# A nanobody against phosphomethylpyrimidine kinase

The nanobody covers a surface of phosphomethylpyrimidine kinase made of a strand edge, its flanking loops and a neighbouring helix, where hydrophobic and charged side chains lie together.

Target sequence: MRKKVLTIAGSDSSGGAGIQADLKTMISNGVYGMSCITVITAQNTTGVTKVLEVSPEILDEQLKCVFEDIFPDAVKIGMVSNSELIEVIVKNLKNILQRIL

Starting nanobody: QVQLQESGGGLVQAGGSLRLSCAASERTSSILLVGWFRQAPGREREFLAQIFWVIPDAYYAESVKDRTTISRDNAKNTVYLEMNNLNADDTGIYFCAAWTAGVMSFLGEFPYWGQGTQVTVSS

Predicted starting complex, target first:
């Protein structure tokens, strides 16, 4: 099995940033890439016109689904300004790090 | 990039206490996790404690959890390690380490490390 990497970040409809850029980088490097979406942007190369933050509940469920099945070797966390979403990410990481430490 | 500076080391009597500081030199809201480690002469680096930045939940190595406290002061960008009832086996170089947003890290590893501060326990 290739190395498995999870990106926890926003979605960029233009493909130039966020999970889209991260997943492209992972494919180019032969890594099995996975994503958990924190925010959805309506975005192109000239800017962002709309933003929809995901709910804490769906972020939590995304994280659980990934870690219960294809446990990542490494994680990248993008910038997240919403404190509720940061708390969800930290809660899940805490539980996971306690299992491997 | 974040830079970490440990302080508070030095000579301590057996049975005494230490209080170490880990200051982040770059002001950044991106710190996720800070850990403390130590390395005794001729031994491998040993995990001691870690604390999350946003939610101050802490985890301790079993060998030291009964006498160790990790805490943080976000206003000062600083994490503290306190350890009581020191003995000669606590002598070593103490390091802090951090994981930040935007950086990939293998689970259980830290991408950024301080230079360390020496703690020497005398009898």
């Amino acid at each position: 099995m290739r190395k498995k990497v999870l990106t926890i970040a926003g979605s960029d409809s233009s493909g130039g940033a966020g999970i889209q850029a991260d997943l492209k980088t992972m494919i180019s490097n032969g890594v099995y890439g996975m994503s958990c979406i924190t925010v959805i942007t309506a975005q192109n190369t000239t800017g962002v016109t709309k933003v929809l933050e995901v709910s804490p509940e769906i972020l939590d469920e995304q994280l659980k689904c990934v870690f219960e099945d294809i446990f990542p070797d490494a994680v990248k966390i993008g910038m997240v300004s919403n404190s509720e979403l940061i708390e969800v990410i930290v809660k899940n990481l805490k539980n996971i790090l306690q299992r491997i430490l | 990039q974040v830079q970490l500076q440990e302080s508070g080391g030095g000579l301590v009597q057996a049975g005494g206490s230490l209080r170490l500081s880990c200051a982040a030199s770059e002001r950044t809201s991106s710190i996720l996790l800070v850990g403390w480690f130590r390395q005794a002469p001729g031994r491998e680096r040993e995990f001691l404690a870690q604390i999350f930045w946003v939610i101050p939940d802490a985890y301790y190595a079993e060998s030291v959890k009964d006498r160790t406290t990790i805490s943080r002061d976000n206003a000062k960008n600083t994490v503290y390690l306190e350890m009581n009832n020191l003995n000669a086996d606590d002598t070593g170089i103490y390091f802090c380490a951090a994981w930040t947003a935007g950086v990939m890290s293998f689970l259980g590893e830290f991408p950024y490390w301080g230079q360390g501060t020496q703690v020497t326990v005398s009898s």

Numbering is sequential along each chain, not by an antibody scheme. Initially, the binder's CDR3 loop runs along target D73 to I77, CDR2 covers the helix, and CDR1 reaches target I77 and M79.

All structures and effects on binding described here are computed predictions, not measurements. Each trial alters the incumbent, the best design so far, and changes carry forward only when they produce a new incumbent.

## The strand edge and the helix beside it

Trial 1. Binder S30 touches target M79, A101 grazes target I77 to M79, and M104 rests on target V5 and A74. What do S30G, A101L and M104D do together?

Result: Computed binding goes down. Binder L101 meets target I77, but G30 loses its contact and D104 shifts to target K76. Placing a charge near a hydrophobic patch may be costly, though no change is isolated.

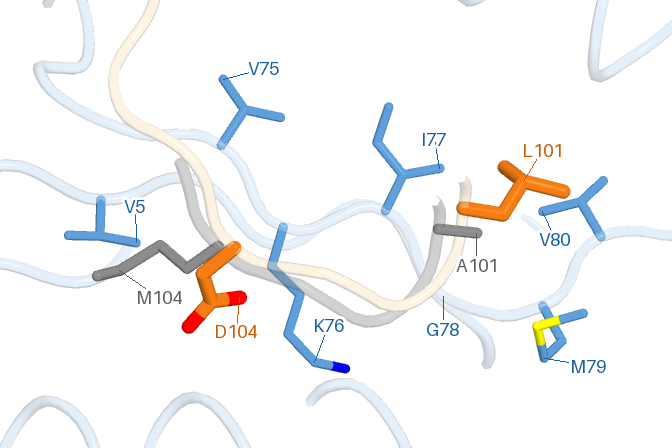
A101L and M104D near target V5, K76 and I77, with old side chains gray, new ones orange and target residues blue. Throughout, dashed lines are the polar contacts of just the one model drawn; the text counts only contacts that most of the models share.

Trial 2. Binder I55 in CDR2 lies against helix residues E87 and V90 of the target. How does I55V fare?

Result: Predicted binding is essentially unchanged. The shorter valine keeps target E87 and loses V90, suggesting that this second contact is dispensable.

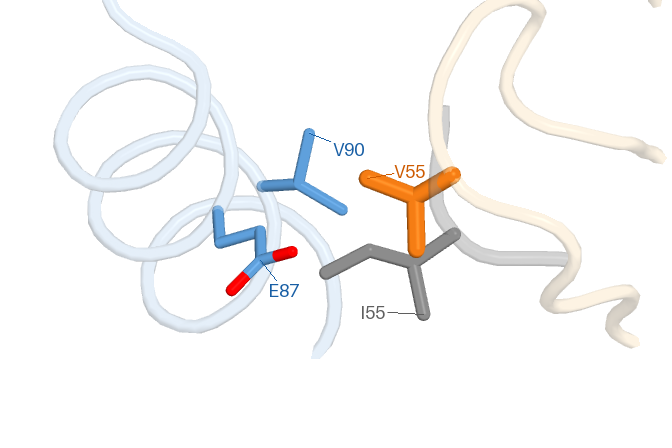
I55V beside target E87 and V90.

Trial 3. Binder L32 touches target I77, I55 touches target E87 and V90, and Y59 touches target Q98 and L101. What follows from L32G, I55G and Y59F?

Result: Computed binding goes down sharply. F59 keeps its partners and adds target K94, but neither glycine holds a contact. Lost hydrophobic surface and looser loops are plausible causes, even though binder I31 gains contacts.

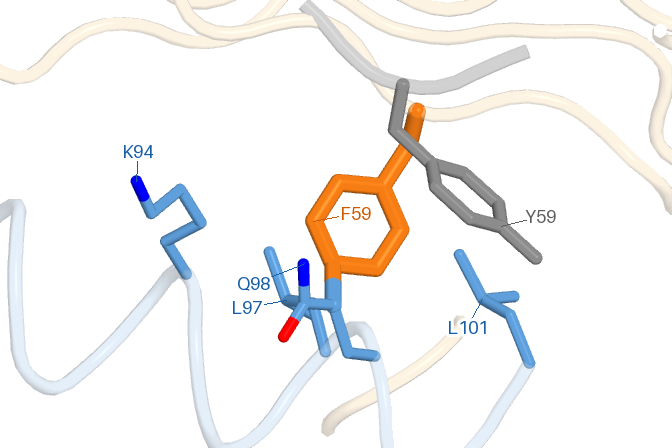
Y59F among target K94, Q98 and L101.

Trial 4. Binder G102 in CDR3 forms a backbone hydrogen bond with target I77. What does G102R do?

Result: It is predicted to diminish binding. Arginine keeps the bond and reaches target M79, while binder S30 loses that residue and W99 loses target I77. A large side chain here may displace its neighbours.

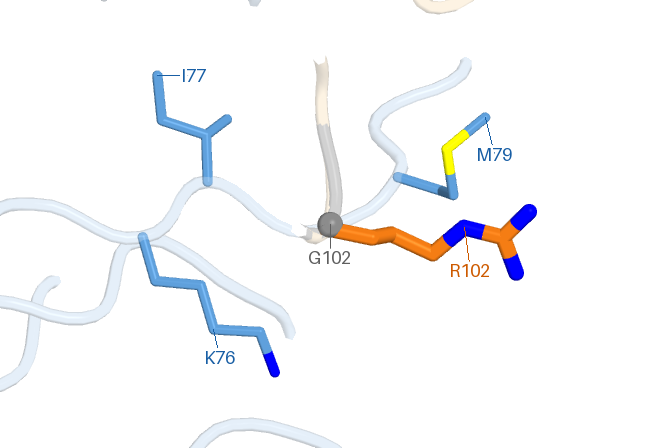
G102R near target K76, I77 and M79.

Trial 5. What happens with I55Y, which puts a ring where the binder's isoleucine meets target E87 and V90?

Result: Computed binding goes down. Tyrosine keeps both partners, but contacts shift elsewhere, with binder Y59 losing target L101 and W99 losing target I77. The extra bulk may reseat the nanobody.

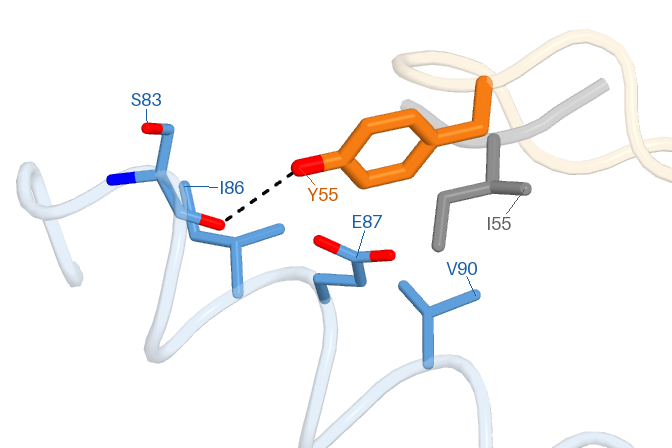
I55Y beside target I86, E87 and V90.

## CDR3 and its neighbours

Trial 6. Binder A101 only brushes target I77, G78 and M79. What does A101L do alone?

Result: It is predicted to boost binding and joins the incumbent. Leucine settles against target I77 and M79, although binder S30 loses the latter. It probably covers hydrophobic surface that alanine cannot reach. Trial 1's decline therefore seems to involve its other changes.

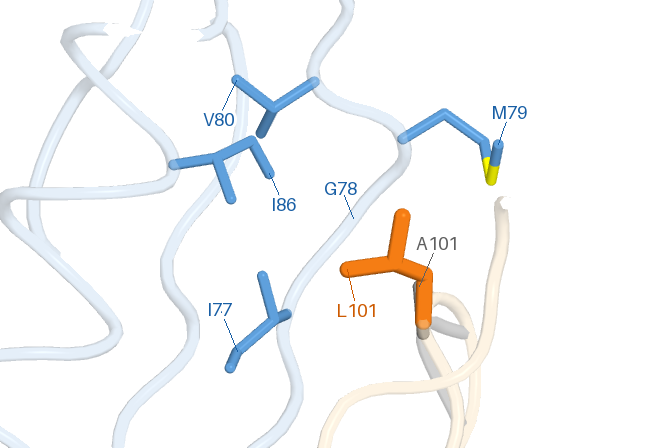
A101L near target I77, G78 and M79.

Trial 7. Binder L101 covers target I77 and M79, G102 bonds to target I77, and V103 skims the strand. How do L101M, G102F and V103S fare?

Result: Computed binding goes down steeply. M101 moves to target V80, F102 keeps its bond and leans on target G78 and M79, and S103 remains peripheral. Binder F52 and W99 both lose target L93. As with arginine, bulk at 102 may disturb the fit, but the other changes could contribute.

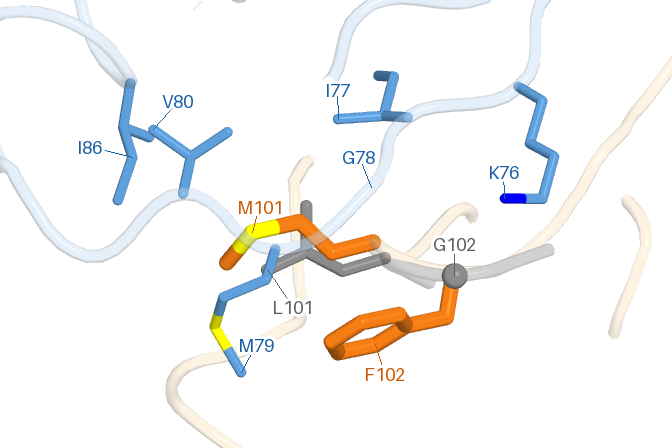
L101M and G102F beside target I77, G78, M79 and V80.

Trial 8. Binder Q50 grazes target L97 and L101, and F106 covers target D73 and A74. Binder L107 contacts target F71, V75 and L97 and bonds to the backbone of D73. What comes of Q50W, F106S and L107I?

Result: They are predicted to diminish binding greatly. W50 reaches target K94 and L97, and I107 keeps the bond amid partly new neighbours, but S106 hardly makes contact. Binder W99 loses target V75 and L93. The new contacts apparently cannot replace the original packing.

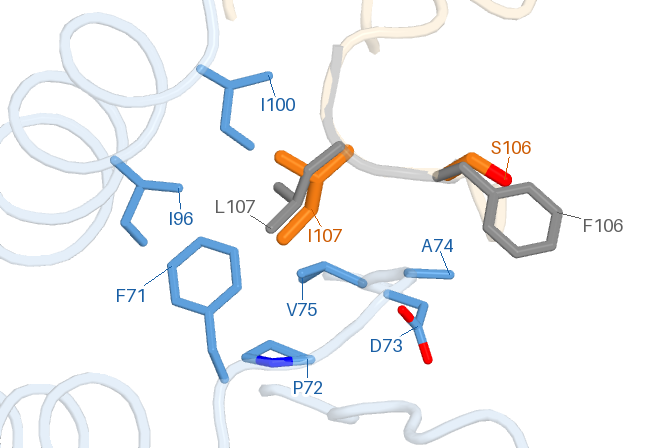
L107I and F106S along target F71 to V75.

Trial 9. Binder D57 forms a salt bridge with target K94, W99 spans target V75, I77 and L93, and F106 covers target D73 and A74. What is the effect of D57F, W99F and F106I?

Result: Computed binding goes far down. F57 touches target K94 without pairing charges, F99 retains only target V75, and I106 scarcely reaches its partners. Any of these losses could contribute.

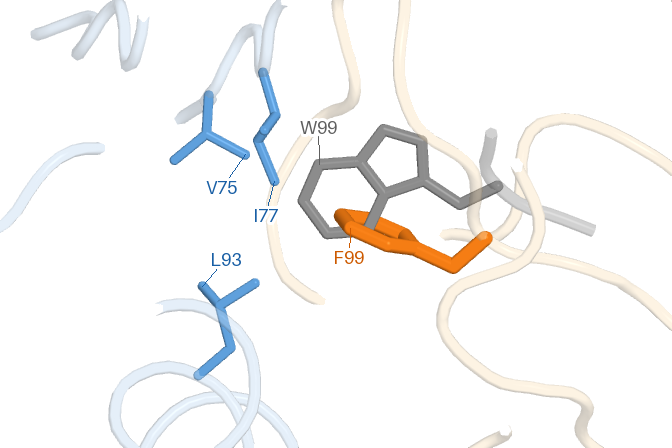
W99F among target V75, I77 and L93.

Trial 10. Binder L33 brushes target L97, F52 lies on target V90, L93 and K94, and F106 covers target D73 and A74. What do L33S, F52R and F106W do?

Result: They are predicted to diminish binding markedly. S33 holds no contact, while W106 adds target K3. R52 keeps target V90 and forms a salt bridge with E87, but leaves L93 and K94. A charge pair may be a poor substitute for a ring on this hydrophobic helix face.

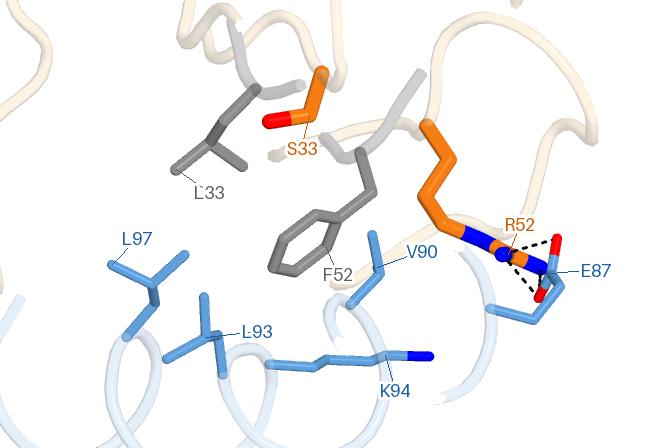
F52R and L33S near target E87, V90, L93 and L97.

## Across the strands and the helix face

Trial 11. In the incumbent, binder M104 touches target V5, A74 and K76. How does M104I fare?

Result: Computed binding goes down sharply. Isoleucine keeps only target K76, and binder L107 loses target L97. Its stiffer, broader side chain may fit this site less well than flexible methionine.

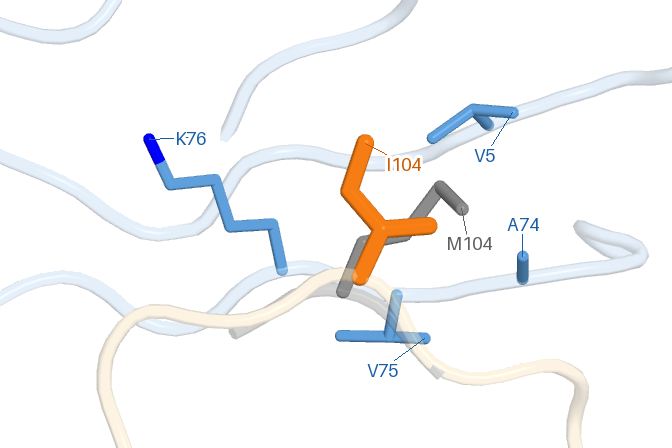
M104I beside target V5, A74 and K76.

Trial 12. Binder F52 covers target V90, L93 and K94, D57 pairs with that lysine, and L107 engages target F71, D73, V75 and L97. What follows from F52P, D57L and L107Y?

Result: They are predicted to diminish binding greatly. The nanobody cannot be placed reliably on the target, so no new contacts can explain the decline.

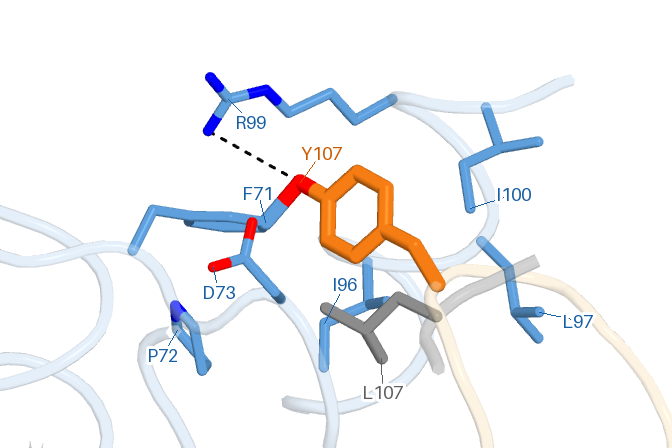
L107Y near target F71, D73 and L97.

Trial 13. Binder F52 lies on target V90, L93 and K94, M104 touches target V5, A74 and K76, and S105 bonds to the backbone of target V75. What do F52W, M104T and S105A do?

Result: Computed binding goes up, and all three changes join the incumbent. W52 keeps its partners and adds target L97, A105 keeps the bond, and T104 only skims the surface. Binder framework residue F47 gains target L101. The larger ring plausibly covers the helix better, but its contribution is not isolated.

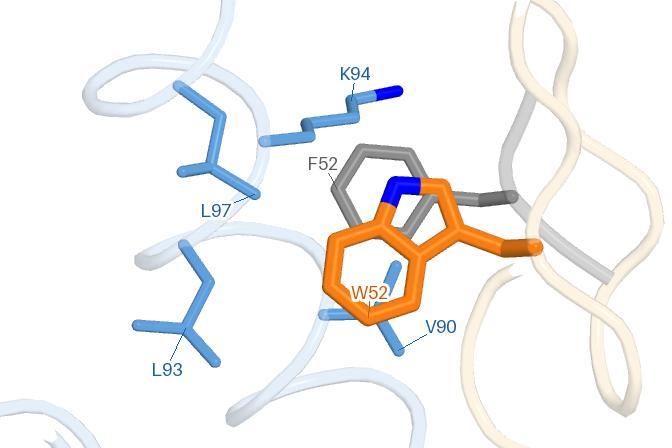
F52W against target V90, L93, K94 and L97.

Trial 14. Binder T104 lightly touches target V5 and A74 to K76. What happens with T104D?

Result: Computed binding goes down steeply. Aspartate rests against target K76 without forming a salt bridge. The contacts alone do not explain the drop; stripping water from an unpaired charge may be the cost.

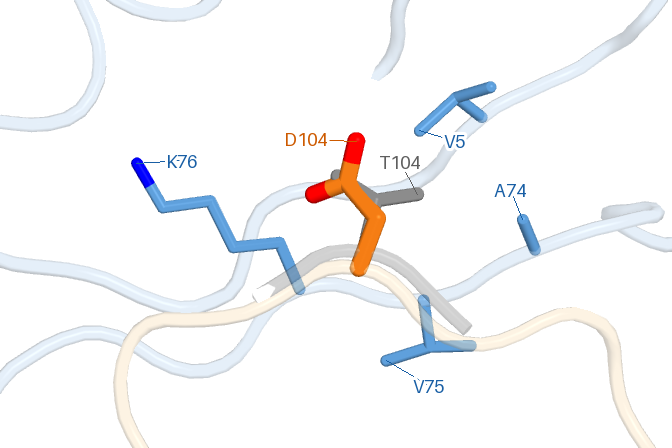
T104D beside target V5, A74 and K76.

Trial 15. Binder Y59 touches target Q98, A105 bonds to target V75, and L107 engages target F71, D73, V75 and L97. How do Y59L, A105P and L107F fare?

Result: They are predicted to diminish binding substantially. Both backbone bonds survive and F107 adds target F67, L93, I96 and I100. However, L59 loses contact, and binder W99 leaves target V75 and I77. The ring's bulk or proline's rigidity may distort CDR3.

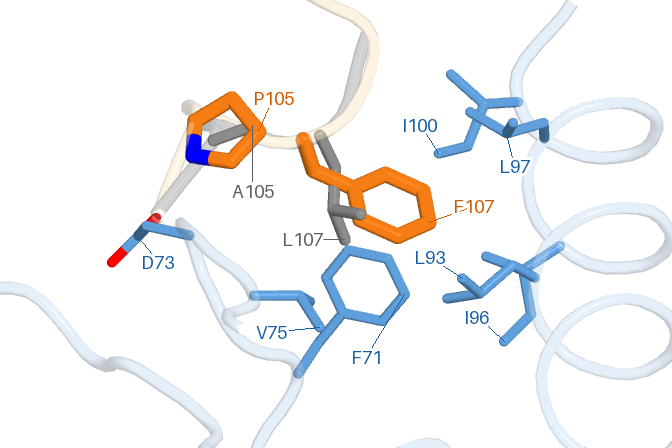
L107F and A105P among target F71, V75, L93 and I96.

Trial 16. Binder V54 in CDR2 rests on target I86. What does V54A do?

Result: Computed binding holds about level, and the incumbent stays. Alanine scarcely reaches target I86, suggesting that this contact contributes little.

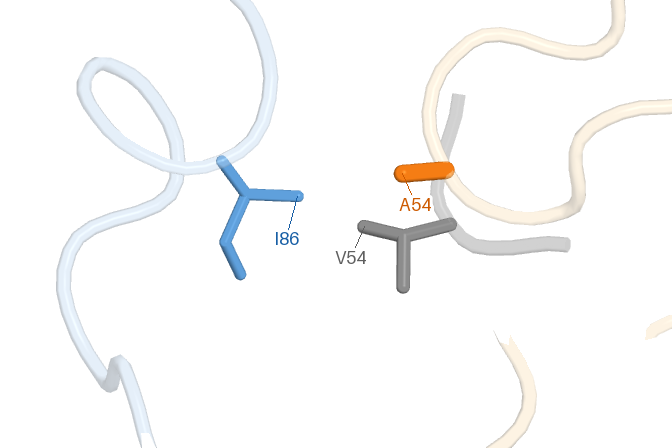
V54A beside target I86.

## The whole interface

The best design carries F52W, A101L, M104T and S105A, and its computed binding is far above that of the starting nanobody.

Final nanobody: QVQLQESGGGLVQAGGSLRLSCAASERTSSILLVGWFRQAPGREREFLAQIWWVIPDAYYAESVKDRTTISRDNAKNTVYLEMNNLNADDTGIYFCAAWTLGVTAFLGEFPYWGQGTQVTVSS

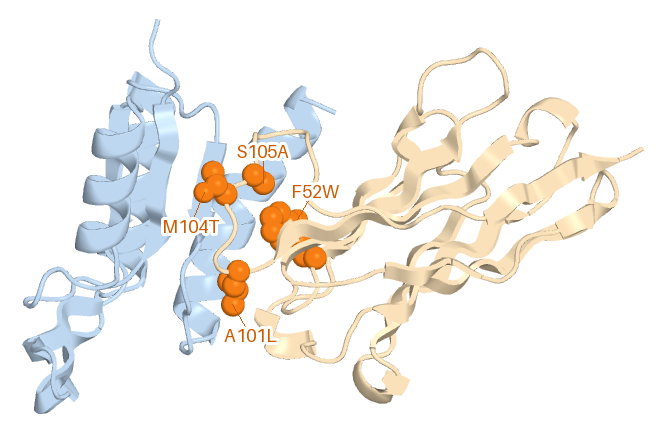
The final complex, with the target pale blue, the binder pale orange and side chains that differ from the start as orange spheres.

The predictions favor a CDR3 whose backbone at 102, 105 and 107 hydrogen-bonds to target I77, V75 and D73. Leucine at binder 101, covering target I77 and M79, is the only individually isolated gain. Binder W99, F106 and L107 supply hydrophobic packing and seem worth keeping, although they are replaced only in combinations.

On the helix, the predictions favor a large aromatic at binder 52, with D57 beside it pairing with target K94. Binder positions 54 and 55 each tolerate a somewhat smaller aliphatic side chain.

They disfavor bulk at binder 102, tyrosine at 55, and aspartate or isoleucine at 104, where methionine or, in the final combination, threonine is accommodated. Above all, they favor added hydrophobic contact that leaves the central packing on strand and helix in place.